The target was a UBP-type domain-containing protein: MRECPHAAELPRPEPTPLSETCPECAADGTHPVQLRLCLLCGHVGCCDSSAGQHATKHFKDTGHPVMRTFEPGEKWRWCFVDGSIV

The starting antibody Fv, with heavy (H:) and light (L:) chains each numbered sequentially, was: VH: EVQLVESGAEVKKPGSSVKVSCKASGDSFNNLIISWVRQAPGQGLEWMGGIYPIFKKTNYAQKFQGRVTITADESTSTAYMELSSLRSEDTAVYYCARIEYYDTGSSYMSIVMDVWGQGTTVTVSS VL: QSALTQPASVSGSLGQSVTISCTGSSSDIGDYNSVSWYQQHPGKAPNLMIYDSNKASGVSNRFSGSKSGNTASLTISGLQAEDEADYYCSSSGNHLGWVFGGGTKLTVL

Folding the sequences together gives this model.
Amino acid sequence: MRECPHAAELPRPEPTPLSETCPECAADGTHPVQLRLCLLCGHVGCCDSSAGQHATKHFKDTGHPVMRTFEPGEKWRWCFVDGSIV
Amino acid sequence: EVQLVESGAEVKKPGSSVKVSCKASGDSFNNLIISWVRQAPGQGLEWMGGIYPIFKKTNYAQKFQGRVTITADESTSTAYMELSSLRSEDTAVYYCARIEYYDTGSSYMSIVMDVWGQGTTVTVSS
Amino acid sequence: QSALTQPASVSGSLGQSVTISCTGSSSDIGDYNSVSWYQQHPGKAPNLMIYDSNKASGVSNRFSGSKSGNTASLTISGLQAEDEADYYCSSSGNHLGWVFGGGTKLTVL
Repeated sequence: MRECPHAAELPRPEPTPLSETCPECAADGTHPVQLRLCLLCGHVGCCDSSAGQHATKHFKDTGHPVMRTFEPGEKWRWCFVDGSIV
Repeated sequence: EVQLVESGAEVKKPGSSVKVSCKASGDSFNNLIISWVRQAPGQGLEWMGGIYPIFKKTNYAQKFQGRVTITADESTSTAYMELSSLRSEDTAVYYCARIEYYDTGSSYMSIVMDVWGQGTTVTVSS
Repeated sequence: QSALTQPASVSGSLGQSVTISCTGSSSDIGDYNSVSWYQQHPGKAPNLMIYDSNKASGVSNRFSGSKSGNTASLTISGLQAEDEADYYCSSSGNHLGWVFGGGTKLTVL
């Protein structure tokens, strides 16, 4: 399989997380169910089971194409543009 | 809420082309991923392709590669599917649908077609 | 080749439960493939019912989805007359590509 071009162009090393948890959830007074890390800029957002869906909103606002899970013991990355695990 | 409204029924001759429109409302068009699915009479669903307008990315099912063209017009919030070199077996209902991703907290994303147009009947008479 | 295999038909009596299977290869229904289920009444567009193990908005608790190995299952409990419809599974893998199962006609007796 060919590597996703969006994943191929990510910063190396990956960006430092900008926060330990989702700052938008803190501002909204909502609970993040699970966390995601934007691999372009380090934004930490919440998954879509969370009320705010802030990782998806971050993609829609910025176009930053790739995030990974920010949960202990998980090792997957998602490309929003290609709609696939990368 | 997102709604998809398709163009009206078409009757076409073999060898011609058809262009079906899918007008979106209820969200920013650039945020939508629009997919096309057809269903021949008495048959199942068949994915044809889709478009992600903000990234100008199109994907086509291999079966339709070379005959299908999917485009979008942001100014009218409308996606289009054009199928060329029509044959009688292309008689079907053509649906547009929104593709959405749901990150439910499992170890992968759910990918769905959660909003559907009403369908456009295309009849190709021989 | 059909990527996803469903039974052509299933039936059940009012109040009973039925399960519709959807079997594919490990590349179609595996660890990272999303599976969704659509209900279609005659003359209507398909309607999303289940994505993986989750119900779509407004869908009855009588509908549930599961996956084990390369088989996804849709279970409908407490069958009602309005459940009579065609049901399609669908899978999306590591690419923006989609496959549908051949569909299952559910008859409520």

All structures and binding outcomes here were predicted by computation, and none was measured.

Round 1 introduced H:D103Y + H:S107T in CDR-H3, together with L:Y32M in CDR-L1, and the complex was predicted to be far less stable. H:D103 had formed a salt bridge with target R36 and backbone hydrogen bonds with D48 and S49. H:S107 had only grazed target W76, while L:Y32 had rested on I85. The variant could not be placed reliably. Losing the aspartate was a plausible cause, although the mutations were not separated.

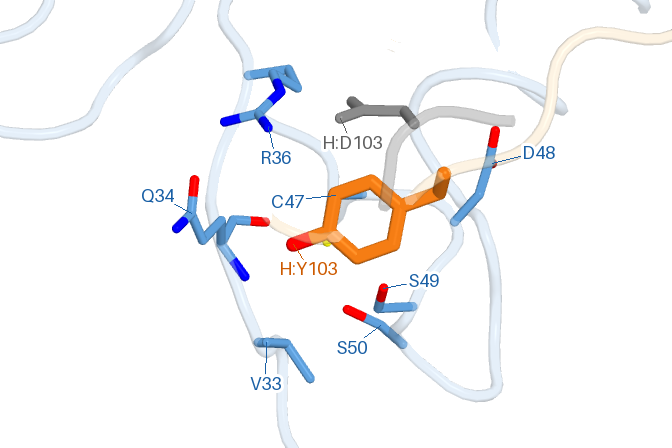
H:D103Y is overlaid on the earlier pose near target R36, D48 and S49, with the old side chain gray, the new one orange and target residues blue. In every panel, a dashed line is a polar contact in that particular model; a bond that most other predictions lack is treated as absent in the text.

In round 2, H:Y108P in CDR-H3 was likely an improvement. The tyrosine had made no lasting contact, whereas the proline lay against W76 on a target strand. Proline rings pair well with aromatic faces and restrict the backbone, and either property may have helped. This variant became the working design.

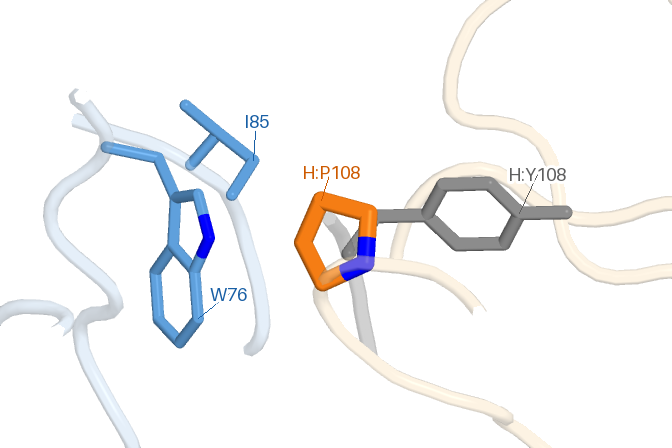
H:Y108P is shown with target W76 and I85.

Round 3 tried H:F55Y + H:Y101K + H:G105R: a probable severe impairment. H:F55 in CDR-H2 had packed against target F59 and V81. In CDR-H3, H:Y101 had met target W78, F80 and G83, and the H:G105 backbone had bonded to Q34. No dependable pose emerged, perhaps because long, charged side chains suited neither the aromatic patch nor the glycine's place in the loop.

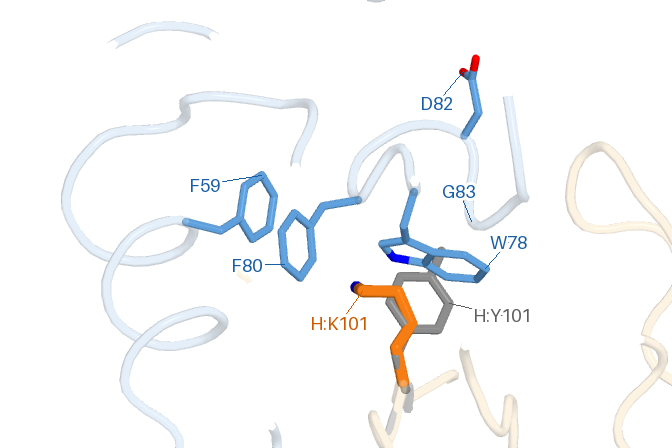
H:Y101K is shown with target F59, W78 and F80.

After H:E100D + H:Y101K + H:D103G in round 4, predicted binding was far worse than that of the working design. H:E100 had no steady partner in that design, but the other CDR-H3 mutations removed the ring beside target F80 and the charge facing R36. Those losses probably mattered more, though the variant's placement was uncertain.

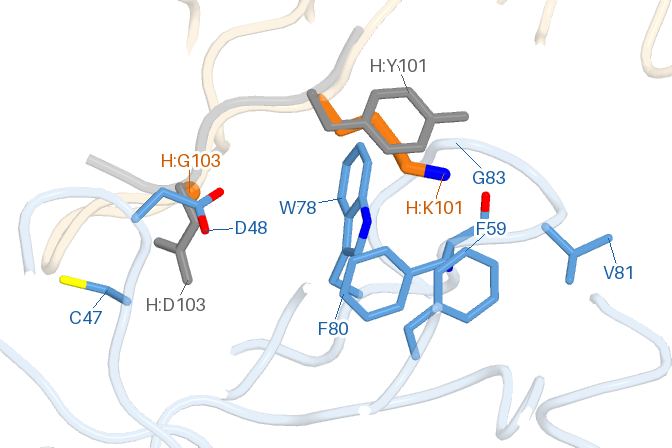
H:D103G and H:Y101K are overlaid on the earlier pose near target D48, W78 and F80.

With H:G105Q + H:P108L + L:G93E in round 5, the complex was expected to be much less stable. The glutamine added contacts with target V33 and S49, but the leucine lost the proline's hold on W76, and the CDR-L3 glutamate only brushed the surface. H:D103 also lost its backbone bond to target S49. The added contacts apparently could not offset these losses.

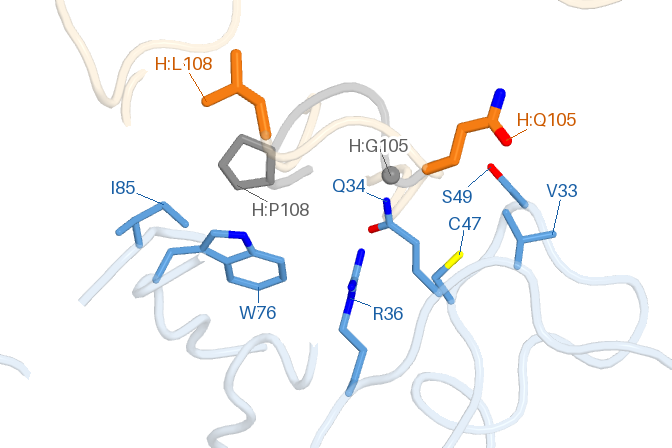
H:G105Q and H:P108L are shown with target V33, Q34, S49 and W76.

In round 6, H:V112G in CDR-H3 was likely a major setback. Neither residue steadily touched the target, yet contacts along the loop changed. H:Y102 gained target D48, while H:D103 and H:T104 lost their bonds to S49 and H:M109 left W78. Glycine's flexibility may have let the loop settle differently.

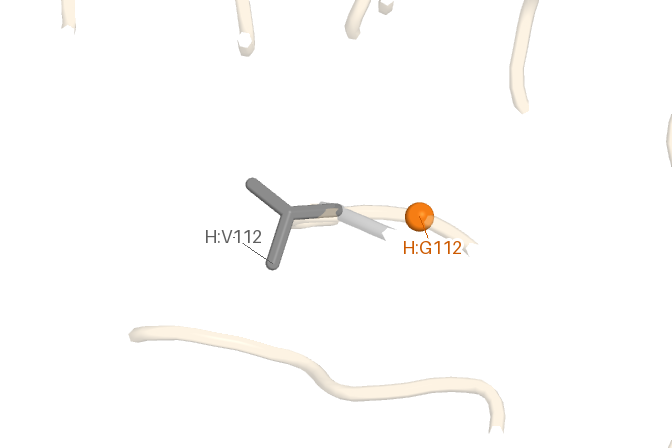
H:V112G is shown with no target residue close enough to draw.

Round 7 tested H:I54T in CDR-H2: a probable improvement. Threonine is smaller and more polar than isoleucine, but neither made a steady target contact, so the contacts did not explain the gain. The mutation was carried forward.

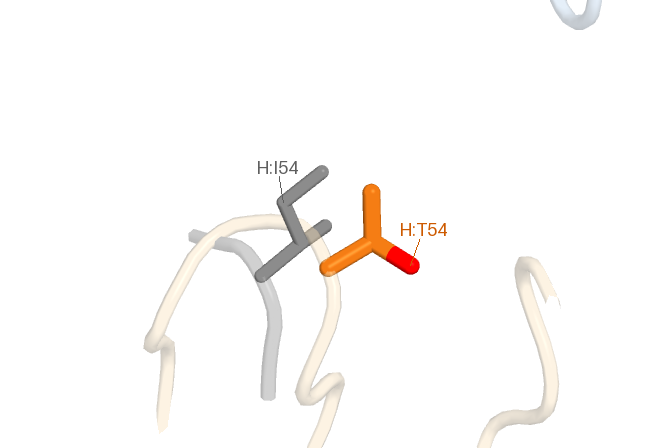
H:I54T is shown with no target residue in drawing range.

After H:S106G + H:V112G + L:K55R in round 8, modelled binding was better than that of the working design, and all three were kept. Unlike the serine, H:G106 bonded through its backbone to target R36. H:G112 and L:R55, in CDR-L2, made no lasting contact. H:Y102 gained target D48 and H:D103 reached M67, although other contacts lapsed, including that of H:Y101 with W78. Since H:V112G alone had been harmful, its effect probably depended on the surrounding sequence, and no single mutation could be credited.

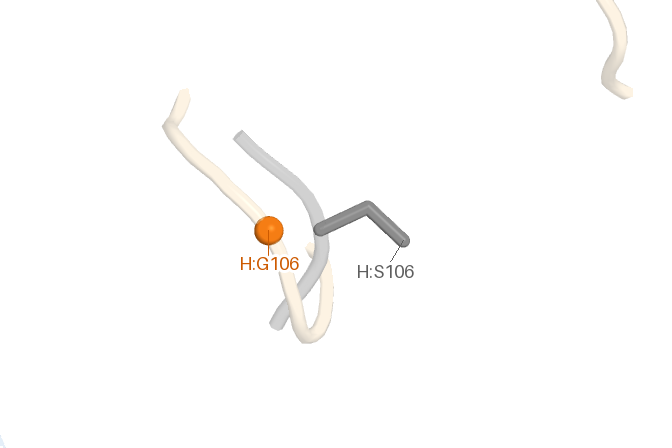
H:S106G is shown without any target residue near enough to draw.

With H:Y101V + H:D103R + H:G106N in round 9, the complex was predicted to be far less stable. H:Y101 had packed on target T56 and F80, while H:D103 and H:G106 had both engaged R36. No trustworthy pose was found. Placing an arginine opposite target R36 could have turned attraction into repulsion, alongside the loss of the ring and the flexible glycine.

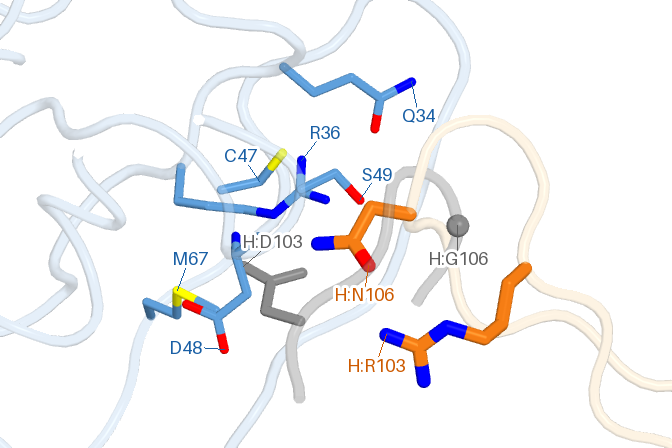
H:G106N and H:D103R are shown with target Q34, R36, D48 and M67.

In round 10, H:T104H in CDR-H3 was likely a large setback. The threonine's backbone had bonded to target R36, whereas the histidine merely skimmed C47 and S49. The binder shifted, separating H:F55 from target F59 and breaking the salt bridge between H:K57 and target D82. The bulkier ring may not have fitted the earlier pose.

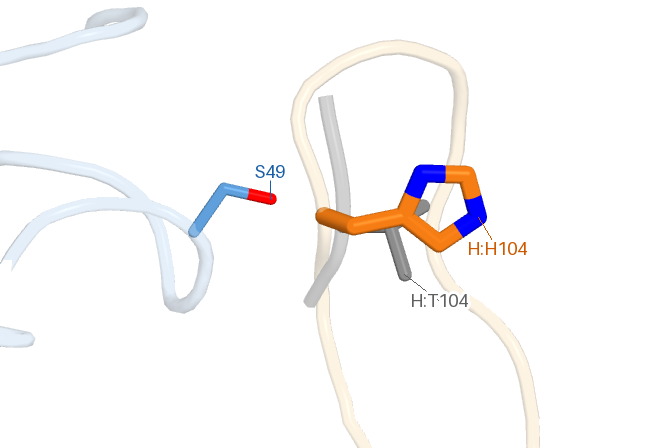
H:T104H is shown with target S49.

Round 11 tried L:N94H in CDR-L3: a probable severe impairment. Both residues made only glancing contact near target S84, which explained little. Farther away, H:Y52 and H:F55 lost target V81, and H:F55 moved from F59 to T62 and G63, suggesting an indirect disturbance of the CDR-H2 packing.

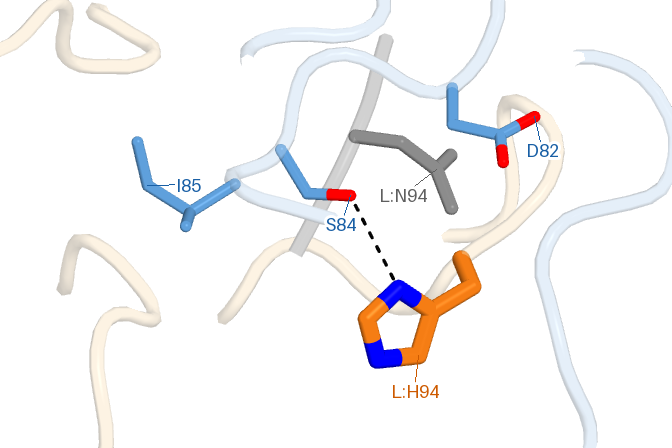
L:N94H is shown near target D82, S84 and I85, with the old binder laid onto the new pose.

After H:Y102T in round 12, computed binding was worse than that of the working design. This CDR-H3 tyrosine had packed against target D48 and bonded to its backbone. Threonine scarcely reached that residue, presumably being too short, and neighboring backbone bonds to target R36 and Q34 also disappeared.

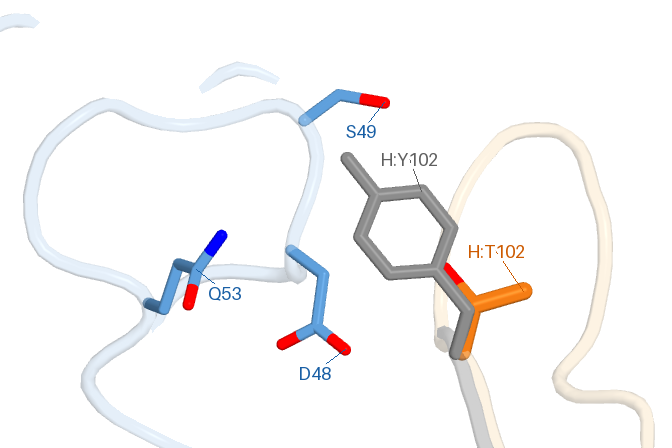
H:Y102T is shown with target D48, S49 and Q53.

With H:K57F in CDR-H2, the round 13 complex was expected to be much less stable. The lysine had formed a salt bridge with target D82. Phenylalanine instead settled on target V81, which H:Y52 and H:F55 no longer contacted. The ring seemed both to sacrifice a charge pair and to displace its neighbors.

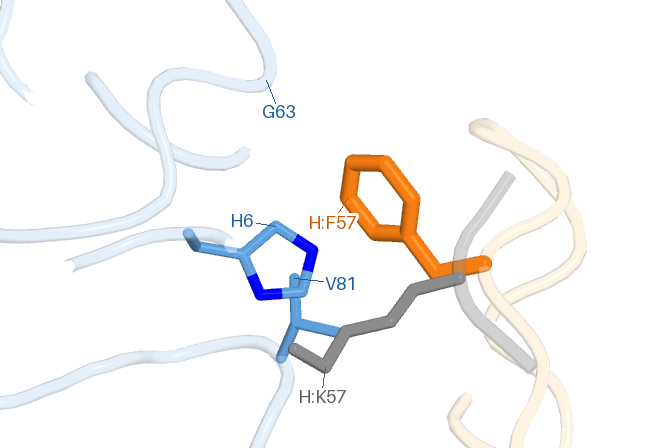
H:K57F is shown near target H6, G63 and V81, with the old binder laid onto the new pose.

In round 14, H:Y101N was likely a major setback. The tyrosine had spanned target T56, on a helix, and F80, on a loop, and without it the binder could not be positioned reliably. This single mutation suggested that a small polar amide could not replace the broad aromatic surface.

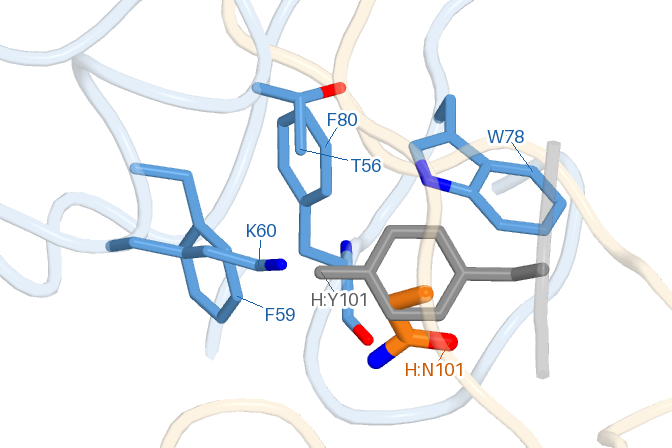
H:Y101N is overlaid on the earlier pose near target T56, F59 and F80.

Round 15 tested L:N94T: a probable wash. Threonine packed against target R2, which asparagine had only brushed, but the closer contact brought no clear predicted benefit. The working design kept its asparagine.

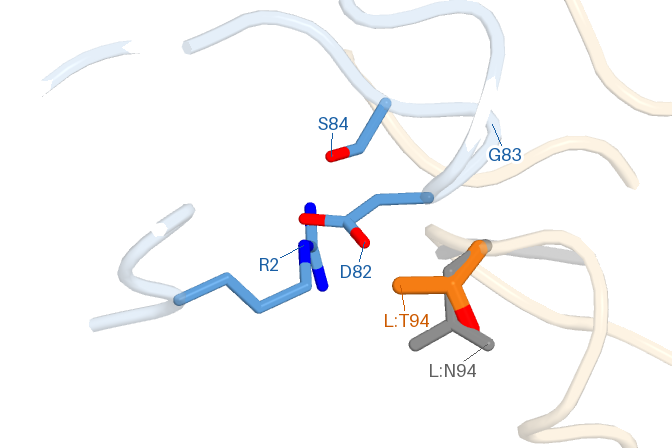
L:N94T is shown with target R2, D82, G83 and S84.

After H:P108D in round 16, predicted binding fell far below that of the working design. The proline had rested against target W76 and W78, and the variant had no credible pose. A carboxylate probably suited these aromatic faces poorly, and the loop also lost the proline's restraint.

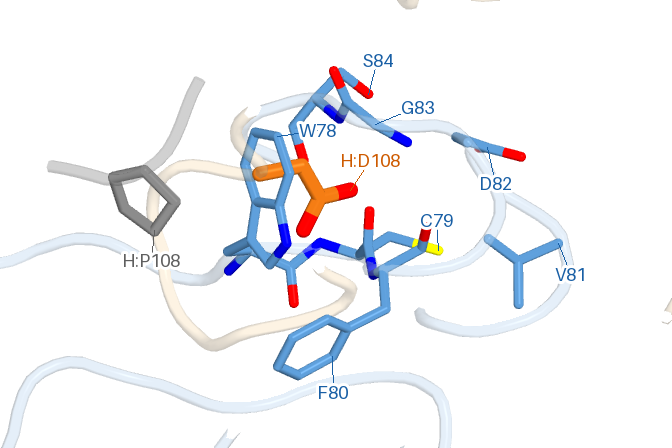
H:P108D is overlaid on the earlier pose near target W78, F80 and D82.

With H:N31S + H:F55L + H:Y101G in round 17, the complex was predicted to be far less stable. H:N31 in CDR-H1 had leaned on target K60, H:F55 on F59 and V81, and H:Y101 on T56 and F80. Every replacement was smaller, and no reliable arrangement emerged. Lost packing was a reasonable explanation, though each mutation's share was unknown.

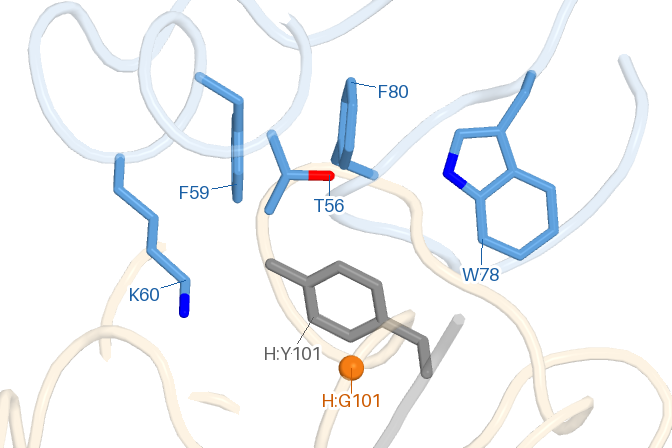
H:Y101G is overlaid on the earlier pose near target T56, K60 and F80.

The best design overall came from round 8 and was predicted to bind far better than the start. It carried H:I54T + H:S106G + H:Y108P + H:V112G + L:K55R: VH: EVQLVESGAEVKKPGSSVKVSCKASGDSFNNLIISWVRQAPGQGLEWMGGIYPTFKKTNYAQKFQGRVTITADESTSTAYMELSSLRSEDTAVYYCARIEYYDTGGSPMSIGMDVWGQGTTVTVSS VL: QSALTQPASVSGSLGQSVTISCTGSSSDIGDYNSVSWYQQHPGKAPNLMIYDSNRASGVSNRFSGSKSGNTASLTISGLQAEDEADYYCSSSGNHLGWVFGGGTKLTVL

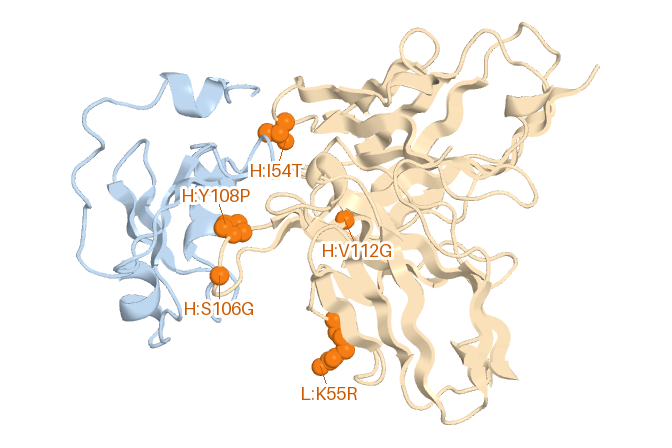
The whole final complex is shown with the target pale blue, the binder pale orange and side chains that differ from the start as orange spheres.

The predictions favored an interface carried mainly by CDR-H3, with tyrosine at H:101 against target T56 and F80, tyrosine at H:102 reaching D48, and proline at H:108 against W76 and W78. Aspartate at H:103, paired with target R36, also appeared important, although it was only replaced alongside other mutations. Small residues at H:104 to H:106 offered backbone bonds to target Q34, R36 and S49.

Outside that loop, the favored design placed aromatic H:Y52 and H:F55 on target F59 and V81, and positively charged H:K57 beside D82. L:H95, never mutated, bonded to the target backbone at F80, D82 and G83. The predictions argued against shrinking the CDR-H3 tyrosines at H:101 and H:102, removing either salt bridge, replacing the proline, or putting histidine at H:104 or L:94.